# Reading a minibinder's interface with a DUF3791 protein

The starting design is a 91-residue helical minibinder that lays its third and fourth helices against a DUF3791 domain-containing protein from the FCB group of bacteria.

Starting design: MEEAFRKKAEEAFEELKKELLERGASPEIIRLARRAYLATSLSEAEDLWDQIEEAAENNPELEPLIAVGFSNNMIMIFFYLKEEKKERKKQ

Target: MDDKYKIPYINACIRAFAKRFSLSVKNAFLYLYRFKGVDFLNDFYSVEHLQSIDDAVDDLIVICKKNGGLLI

Folding the sequences together gives this model.
Amino acid sequence: MDDKYKIPYINACIRAFAKRFSLSVKNAFLYLYRFKGVDFLNDFYSVEHLQSIDDAVDDLIVICKKNGGLLI
Amino acid sequence: MEEAFRKKAEEAFEELKKELLERGASPEIIRLARRAYLATSLSEAEDLWDQIEEAAENNPELEPLIAVGFSNNMIMIFFYLKEEKKERKKQ
Repeated sequence: MDDKYKIPYINACIRAFAKRFSLSVKNAFLYLYRFKGVDFLNDFYSVEHLQSIDDAVDDLIVICKKNGGLLI
Repeated sequence: MEEAFRKKAEEAFEELKKELLERGASPEIIRLARRAYLATSLSEAEDLWDQIEEAAENNPELEPLIAVGFSNNMIMIFFYLKEEKKERKKQ
């Protein structure tokens, strides 16, 4: 899979996550990185990018909580 | 593999550099951003971005570019580190 298409997608998800939780982009990235959200987007890109960004954020919330994240 | 990452990182940095200069970024901010984009460690890049934010304290017009530059930089380093790990397994 070509990184050129993944990077903009992951960026869009991070920015949407930041907006939903009123976080800076920096804090959103660090949280998603620490709790396996970025790994999830990378590993499941082929399926996730077919969904809306809002649906991807919903999945990120679940994945991060399963990996120890405490953010709402 | 490191050479390919460096080329991609420099290309991405040149795009950011252009926008930073258009909004009046100092040479210090430009130098720090280049160092961050060429970093191969997430912690190194994060530290450099802390320094960029401090250097841009009086330039709120740069904030959107700094946010985008940071997330793009960290994602690129993340992919580099994953590819480096995969390459080692082949050797």

All structures and binding effects here are computed, not measured.

The binder's fourth helix supplies most of the contacts, covering target residues that include Ile7, Ile14 and Phe29. On its third helix, Asp50 and Glu53 form salt bridges with target Lys26. Each trial alters the template, meaning the best design so far, and changes carry forward only where stated. Residues belong to the binder unless introduced as the target's.

## The fourth helix

Trial 1. Phe78 rests against target Tyr33, Val38, Asp39 and Asn42. What does isoleucine in place of Phe78 do?

Result: It ranks about level with the template. Isoleucine touches target Phe29 and Tyr33, while Val68 reaches target Arg15, perhaps offsetting the lost contacts.

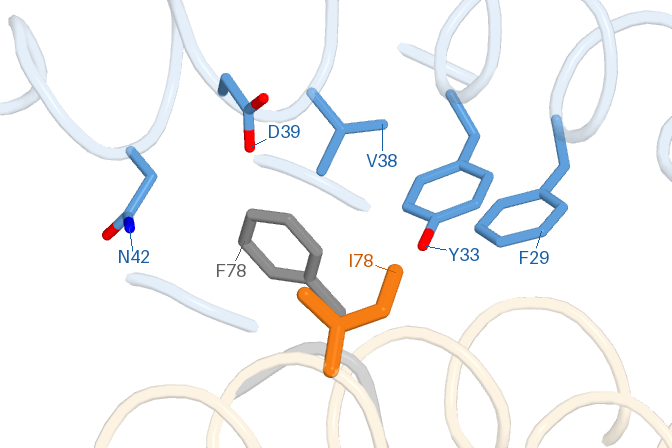
Isoleucine (orange) in place of Phe78 (gray), with target Phe29, Tyr33 and Val38 in blue. In every panel, a dashed line is a polar contact in that particular model; the text counts only contacts that most of the models share.

Trial 2. Ile75 nestles among target Ile7, Ile10, Asn11 and Ile14. How does proline in place of Ile75 fare?

Result: Binding is predicted to weaken. No reliable bound structure emerges; proline, which lacks a backbone amide hydrogen, probably disturbs the helix.

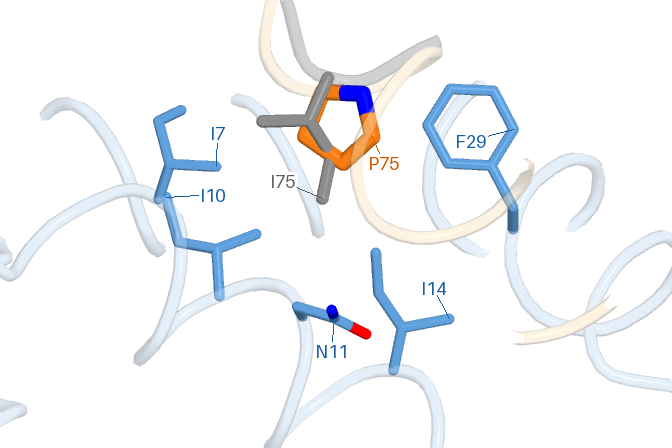
Proline in place of Ile75, with target Ile7, Ile10 and Ile14.

Trial 3. Phe79 contacts target Asp3, Lys6, Ile7, Ile10 and Asn42. What follows from leucine in place of Phe79?

Result: The design scores far above the template and replaces it. Leucine keeps only target Lys6, Ile7 and Asn42, suggesting that fit matters more here than breadth of contact.

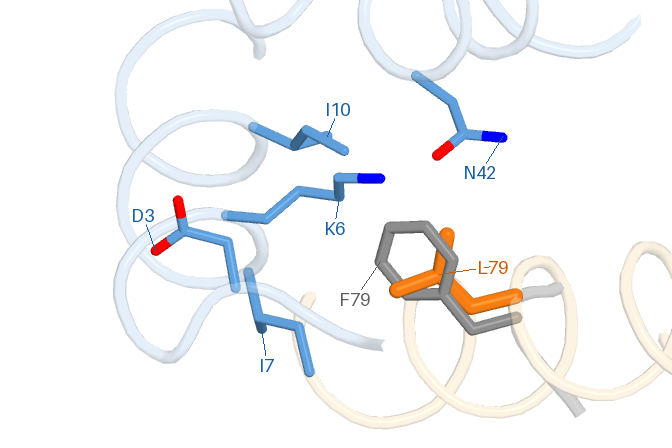
Leucine in place of Phe79, with target Lys6, Ile7 and Asn42.

Trial 4. Met76 grazes target Ile7. What about phenylalanine in place of Met76?

Result: This is expected to reduce affinity. The ring packs against target Ile7 and Lys82 gains a salt bridge to target Asp43, but Glu53 loses its bridge to target Lys26, possibly the greater cost.

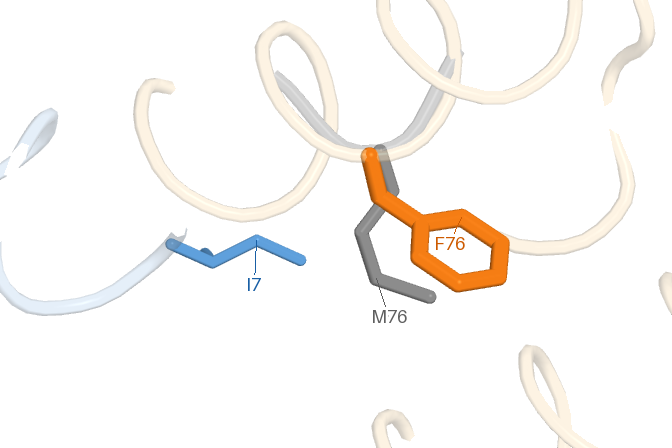
Phenylalanine in place of Met76, beside target Ile7.

Trial 5. Asn72 lightly brushes target Ile7 and Asn11. How does glutamate in place of Asn72 compare?

Result: Predicted binding is essentially unchanged. Glutamate stays just as peripheral, which may explain the tolerance.

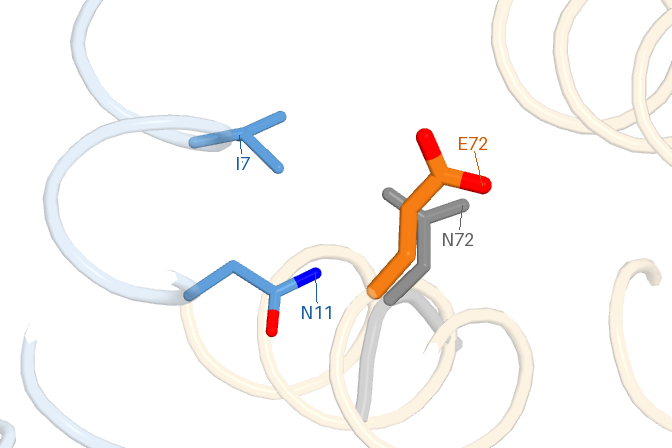
Glutamate in place of Asn72, near target Ile7 and Asn11.

## Around target Asn11 and beyond

Trial 6. Glu46 touches target Leu30, Asn72 skims target Asn11, and Ile75 and Phe78 cover target Ile14 and Tyr33, respectively. What happens with aspartate in place of Glu46 and of Asn72, asparagine in place of Ile75 and methionine in place of Phe78?

Result: The design ranks far worse and cannot be placed reliably on the target. A polar asparagine among the target's isoleucines is a plausible cause, though no change is isolated.

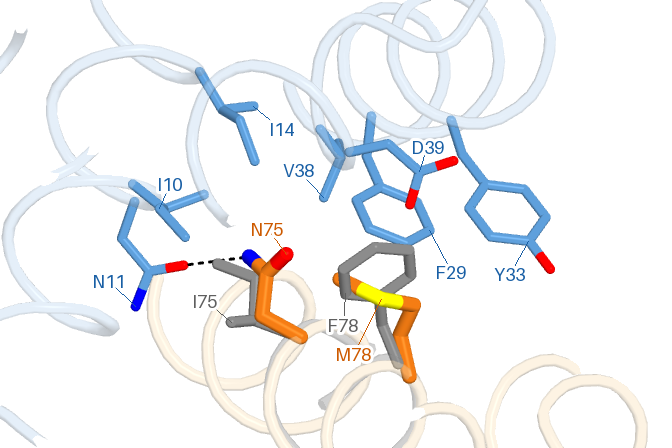
Asparagine in place of Ile75 and methionine in place of Phe78, with target Ile14 and Tyr33.

Trial 7. Lys8 has no lasting contact, Ser71 hydrogen-bonds to target Asn11, Met76 grazes target Ile7, and Phe78 lies by target Asp39. What comes of arginine in place of Lys8, glutamine in place of Ser71, and tyrosine in place of both Met76 and Phe78?

Result: The combination scores below the template. Gln71 hydrogen-bonds to target Arg15 and the target's Asn11 backbone, and Tyr78 to target Asp39. However, Ala67, Ile75 and Leu79 each lose a contact, so the new bonds may not repay the disturbed packing.

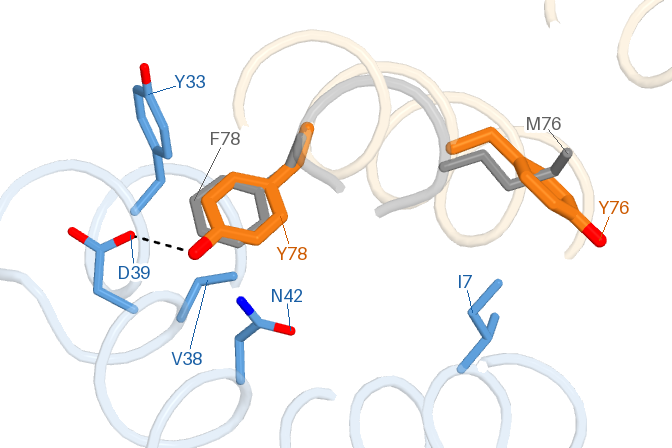
Tyrosine in place of Phe78 and Met76, with target Ile7, Tyr33 and Asp39.

Trial 8. Ser71 offers a hydrogen bond to target Asn11. What does leucine in place of Ser71 do?

Result: It is predicted to strengthen binding greatly and joins Leu79 in the template. Leucine packs against target Asn11, Ile14, Arg15, Val25 and Phe29, and Val68 gains a backbone hydrogen bond with target Asn11. The larger side chain probably fills a mostly nonpolar hollow that serine leaves open.

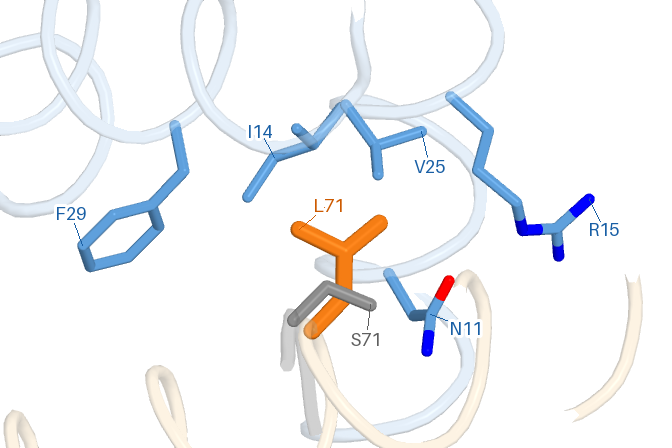
Leucine in place of Ser71, with target Ile14, Val25 and Phe29.

Trial 9. Glu14 has no lasting contact, Glu46 now touches target Lys26 and Leu30, and Val68 and Asn72 hydrogen-bond with target Asn11. What about lysine in place of Glu14, glycine in place of Glu46, alanine in place of Val68 and glutamate in place of Asn72?

Result: The ranking hardly moves. Gly46 loses contact and both hydrogen bonds disappear, while Leu79 picks up target Lys6. These interactions may be dispensable, or the effects may cancel.

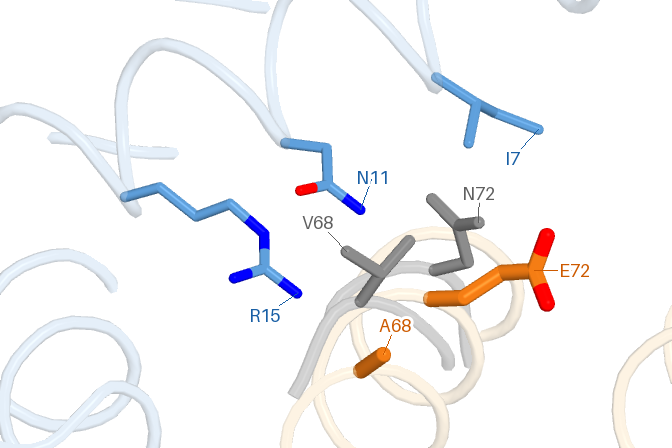
Glutamate in place of Asn72 and alanine in place of Val68, with target Asn11 and Arg15.

## The central patch and its surroundings

Trial 10. Asn72 contacts target Ile7 and Asn11, Met74 target Phe29, and Phe78 target Tyr33; Lys82 forms salt bridges with target Asp39 and Asp43. What follows from glutamate in place of Asn72, arginine in place of Met74, and leucine in place of both Phe78 and Lys82?

Result: The changes are predicted to destabilize the complex severely, and its arrangement is uncertain. Burying arginine's charge against target Phe29 could be responsible, but the other changes may contribute.

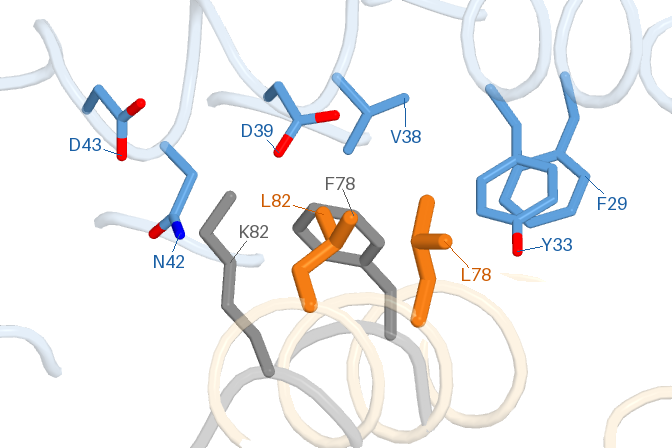
Leucine in place of Phe78 and Lys82, with target Tyr33, Asp39 and Asp43.

Trial 11. Lys82 pairs with target Asp39 and Asp43. How does glutamate in place of Lys82 fare?

Result: Expected affinity stays about the same. Both bridges vanish and Glu82 sits near the similarly charged target Asp39; water may screen these charges.

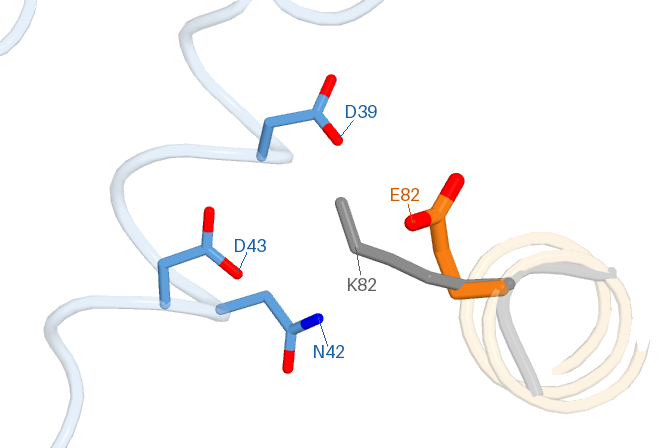
Glutamate in place of Lys82, near target Asp39 and Asp43.

Trial 12. Arg23, on the first helix, makes no consistent target contact. What about glutamate in place of Arg23?

Result: The two designs score alike, probably because glutamate also stays clear of the target. Leu79 loses contact with target Asn42 at no evident cost.

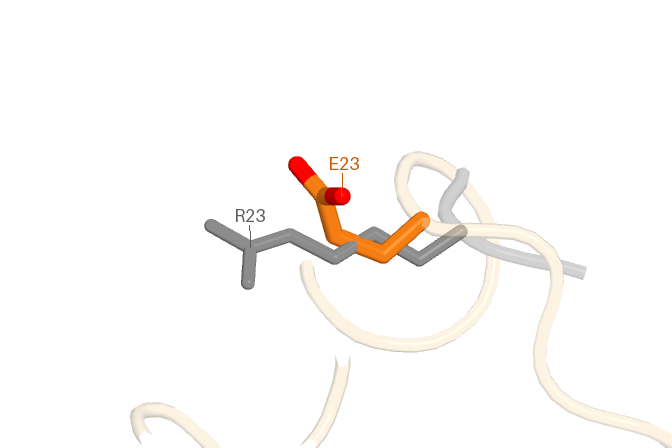
Glutamate in place of Arg23, with no target residue close enough to draw.

Trial 13. Phe70 touches target Val25 and Lys26, Leu71 sits by target Ile14, and Asn72 and Leu79 meet target Ile7. What happens with tyrosine in place of both Phe70 and Leu71, histidine in place of Asn72 and phenylalanine in place of Leu79?

Result: This scores far below the template, with no dependable binding geometry. Tyr71 may crowd its site, and Phe79 reverses an earlier gain, but their shares cannot be separated.

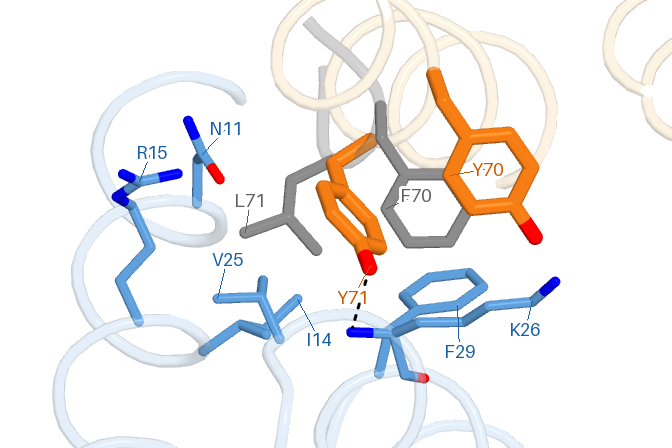
Tyrosine in place of Leu71 and Phe70, with target Ile14, Val25 and Phe29.

Trial 14. Leu71 and Met74 both contact target Phe29, while Asn72 and Leu79 share target Ile7. What comes of serine in place of Leu71, methionine in place of Asn72, and tyrosine in place of both Met74 and Leu79?

Result: Binding is predicted to weaken sharply. Met72 and both tyrosines still touch the target, but Ser71 makes only its hydrogen bond to target Asn11. Losing both favored leucines likely contributes.

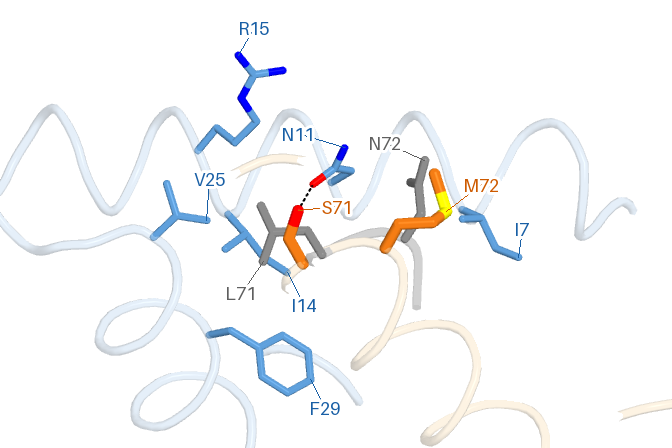
Serine in place of Leu71 and methionine in place of Asn72, with target Ile7, Asn11 and Phe29.

## The third helix and the periphery

Trial 15. Lys89, near the binder's end, has no regular partner on the target. What does alanine in place of Lys89 do?

Result: It ranks about the same, presumably because alanine also lies outside the interface.

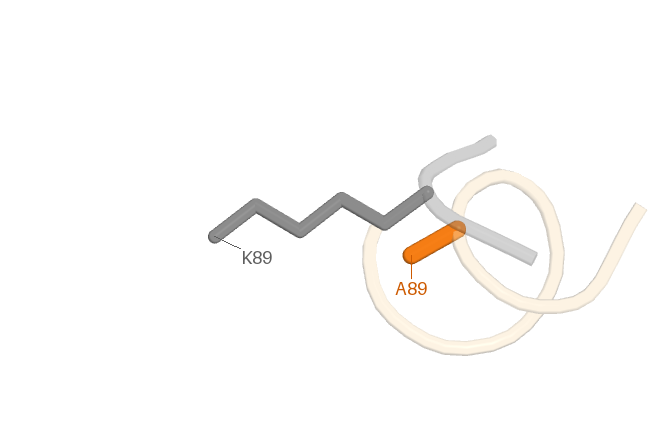
Alanine in place of Lys89, with no target residue close enough to draw.

Trial 16. Leu42 leans on target Phe29 and Tyr33. How does arginine in place of Leu42 compare?

Result: It is expected to reduce affinity greatly. Arginine touches and hydrogen-bonds to target Tyr33 but leaves target Phe29, and Glu46 and Phe70 each lose a contact. This aromatic patch seems to prefer a nonpolar partner.

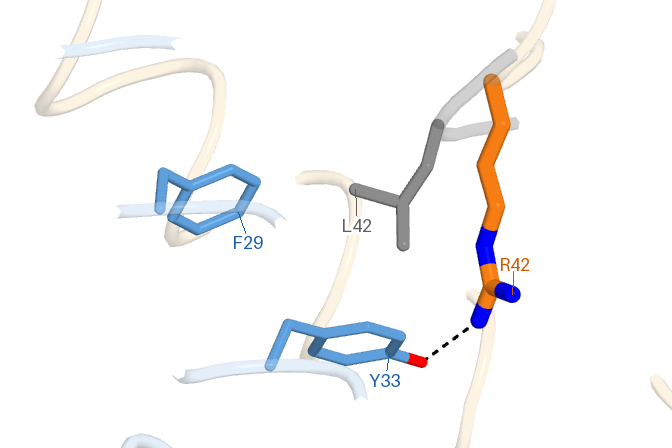
Arginine in place of Leu42, with target Phe29 and Tyr33.

Trial 17. Asp47, on the third helix, makes no persistent target contact. What about alanine in place of Asp47?

Result: Predicted stability of the complex holds roughly steady, probably because alanine does not engage the target either.

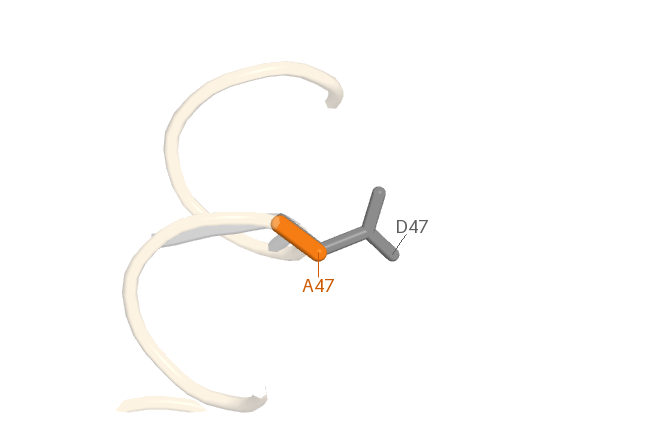
Alanine in place of Asp47, with no target residue close enough to draw.

Trial 18. Glu46 touches target Lys26 and Leu30, Val68 hydrogen-bonds with target Asn11, Met76 grazes target Ile7, and Lys82 bridges target Asp39 and Asp43. What follows from lysine in place of Glu46, alanine in place of Val68, arginine in place of Met76 and glutamate in place of Lys82?

Result: The design ranks better, and all four changes enter the template. Arg76 packs against target Ile7, Lys46 keeps target Leu30, and Ala68 skims target Arg15. Yet Lys46 and Glu82 approach like charges, target Lys26 and Asp39. The contacts do not clearly explain the gain, and no single change can take credit.

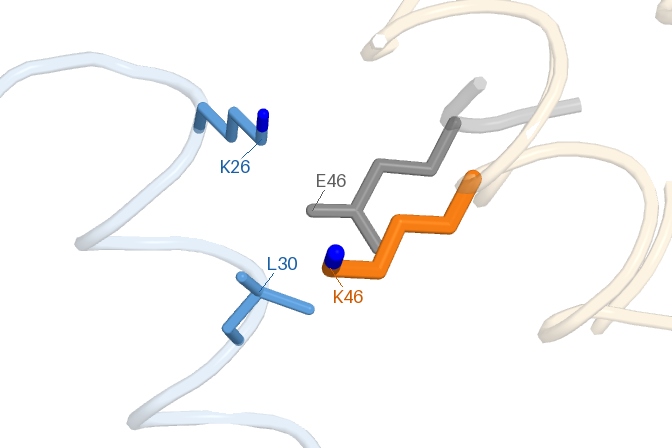
Lysine in place of Glu46, with target Lys26 and Leu30.

## The whole interface

The best design comes from trial 18 and carries Lys46, Ala68, Leu71, Arg76, Leu79 and Glu82. It ranks far better than the start, with a confidently predicted interface.

Final design: MEEAFRKKAEEAFEELKKELLERGASPEIIRLARRAYLATSLSEAKDLWDQIEEAAENNPELEPLIAAGFLNNMIRIFLYLEEEKKERKKQ

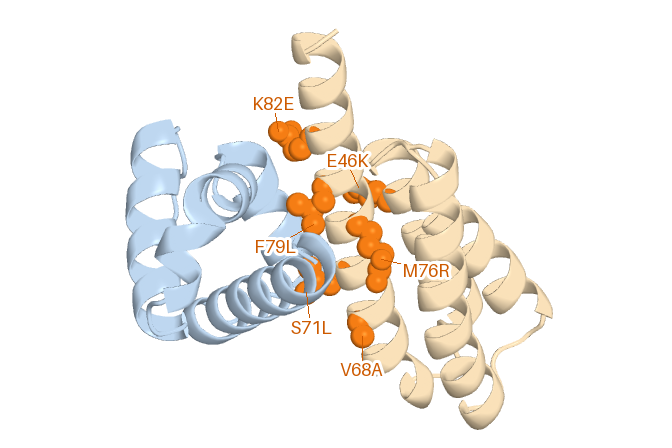
The final complex, with the target pale blue, the binder pale orange and side chains that differ from the start as orange spheres.

The predictions favor a nonpolar face on the binder's fourth helix. Leu71, against target Ile14, Val25 and Phe29, and Leu79, against target Ile7, bring the clearest gains. Phe70, Met74, Ile75 and Phe78 complete the face, with isoleucine tolerated at position 78. On the third helix, Leu42 suits target Tyr33, while Asp50 and Glu53 retain their salt bridges to target Lys26, though neither is tested directly.

Charge appears to matter less at binder positions 72 and 82 and away from the interface. The predictions disfavor proline at 75, arginine at 42 and phenylalanine at 76 or 79. Less certainly, combined changes argue against polar or charged side chains at 74 and 75 and tyrosine at 71. Overall, they favor well-fitted nonpolar packing over hydrogen bonds gained at its expense.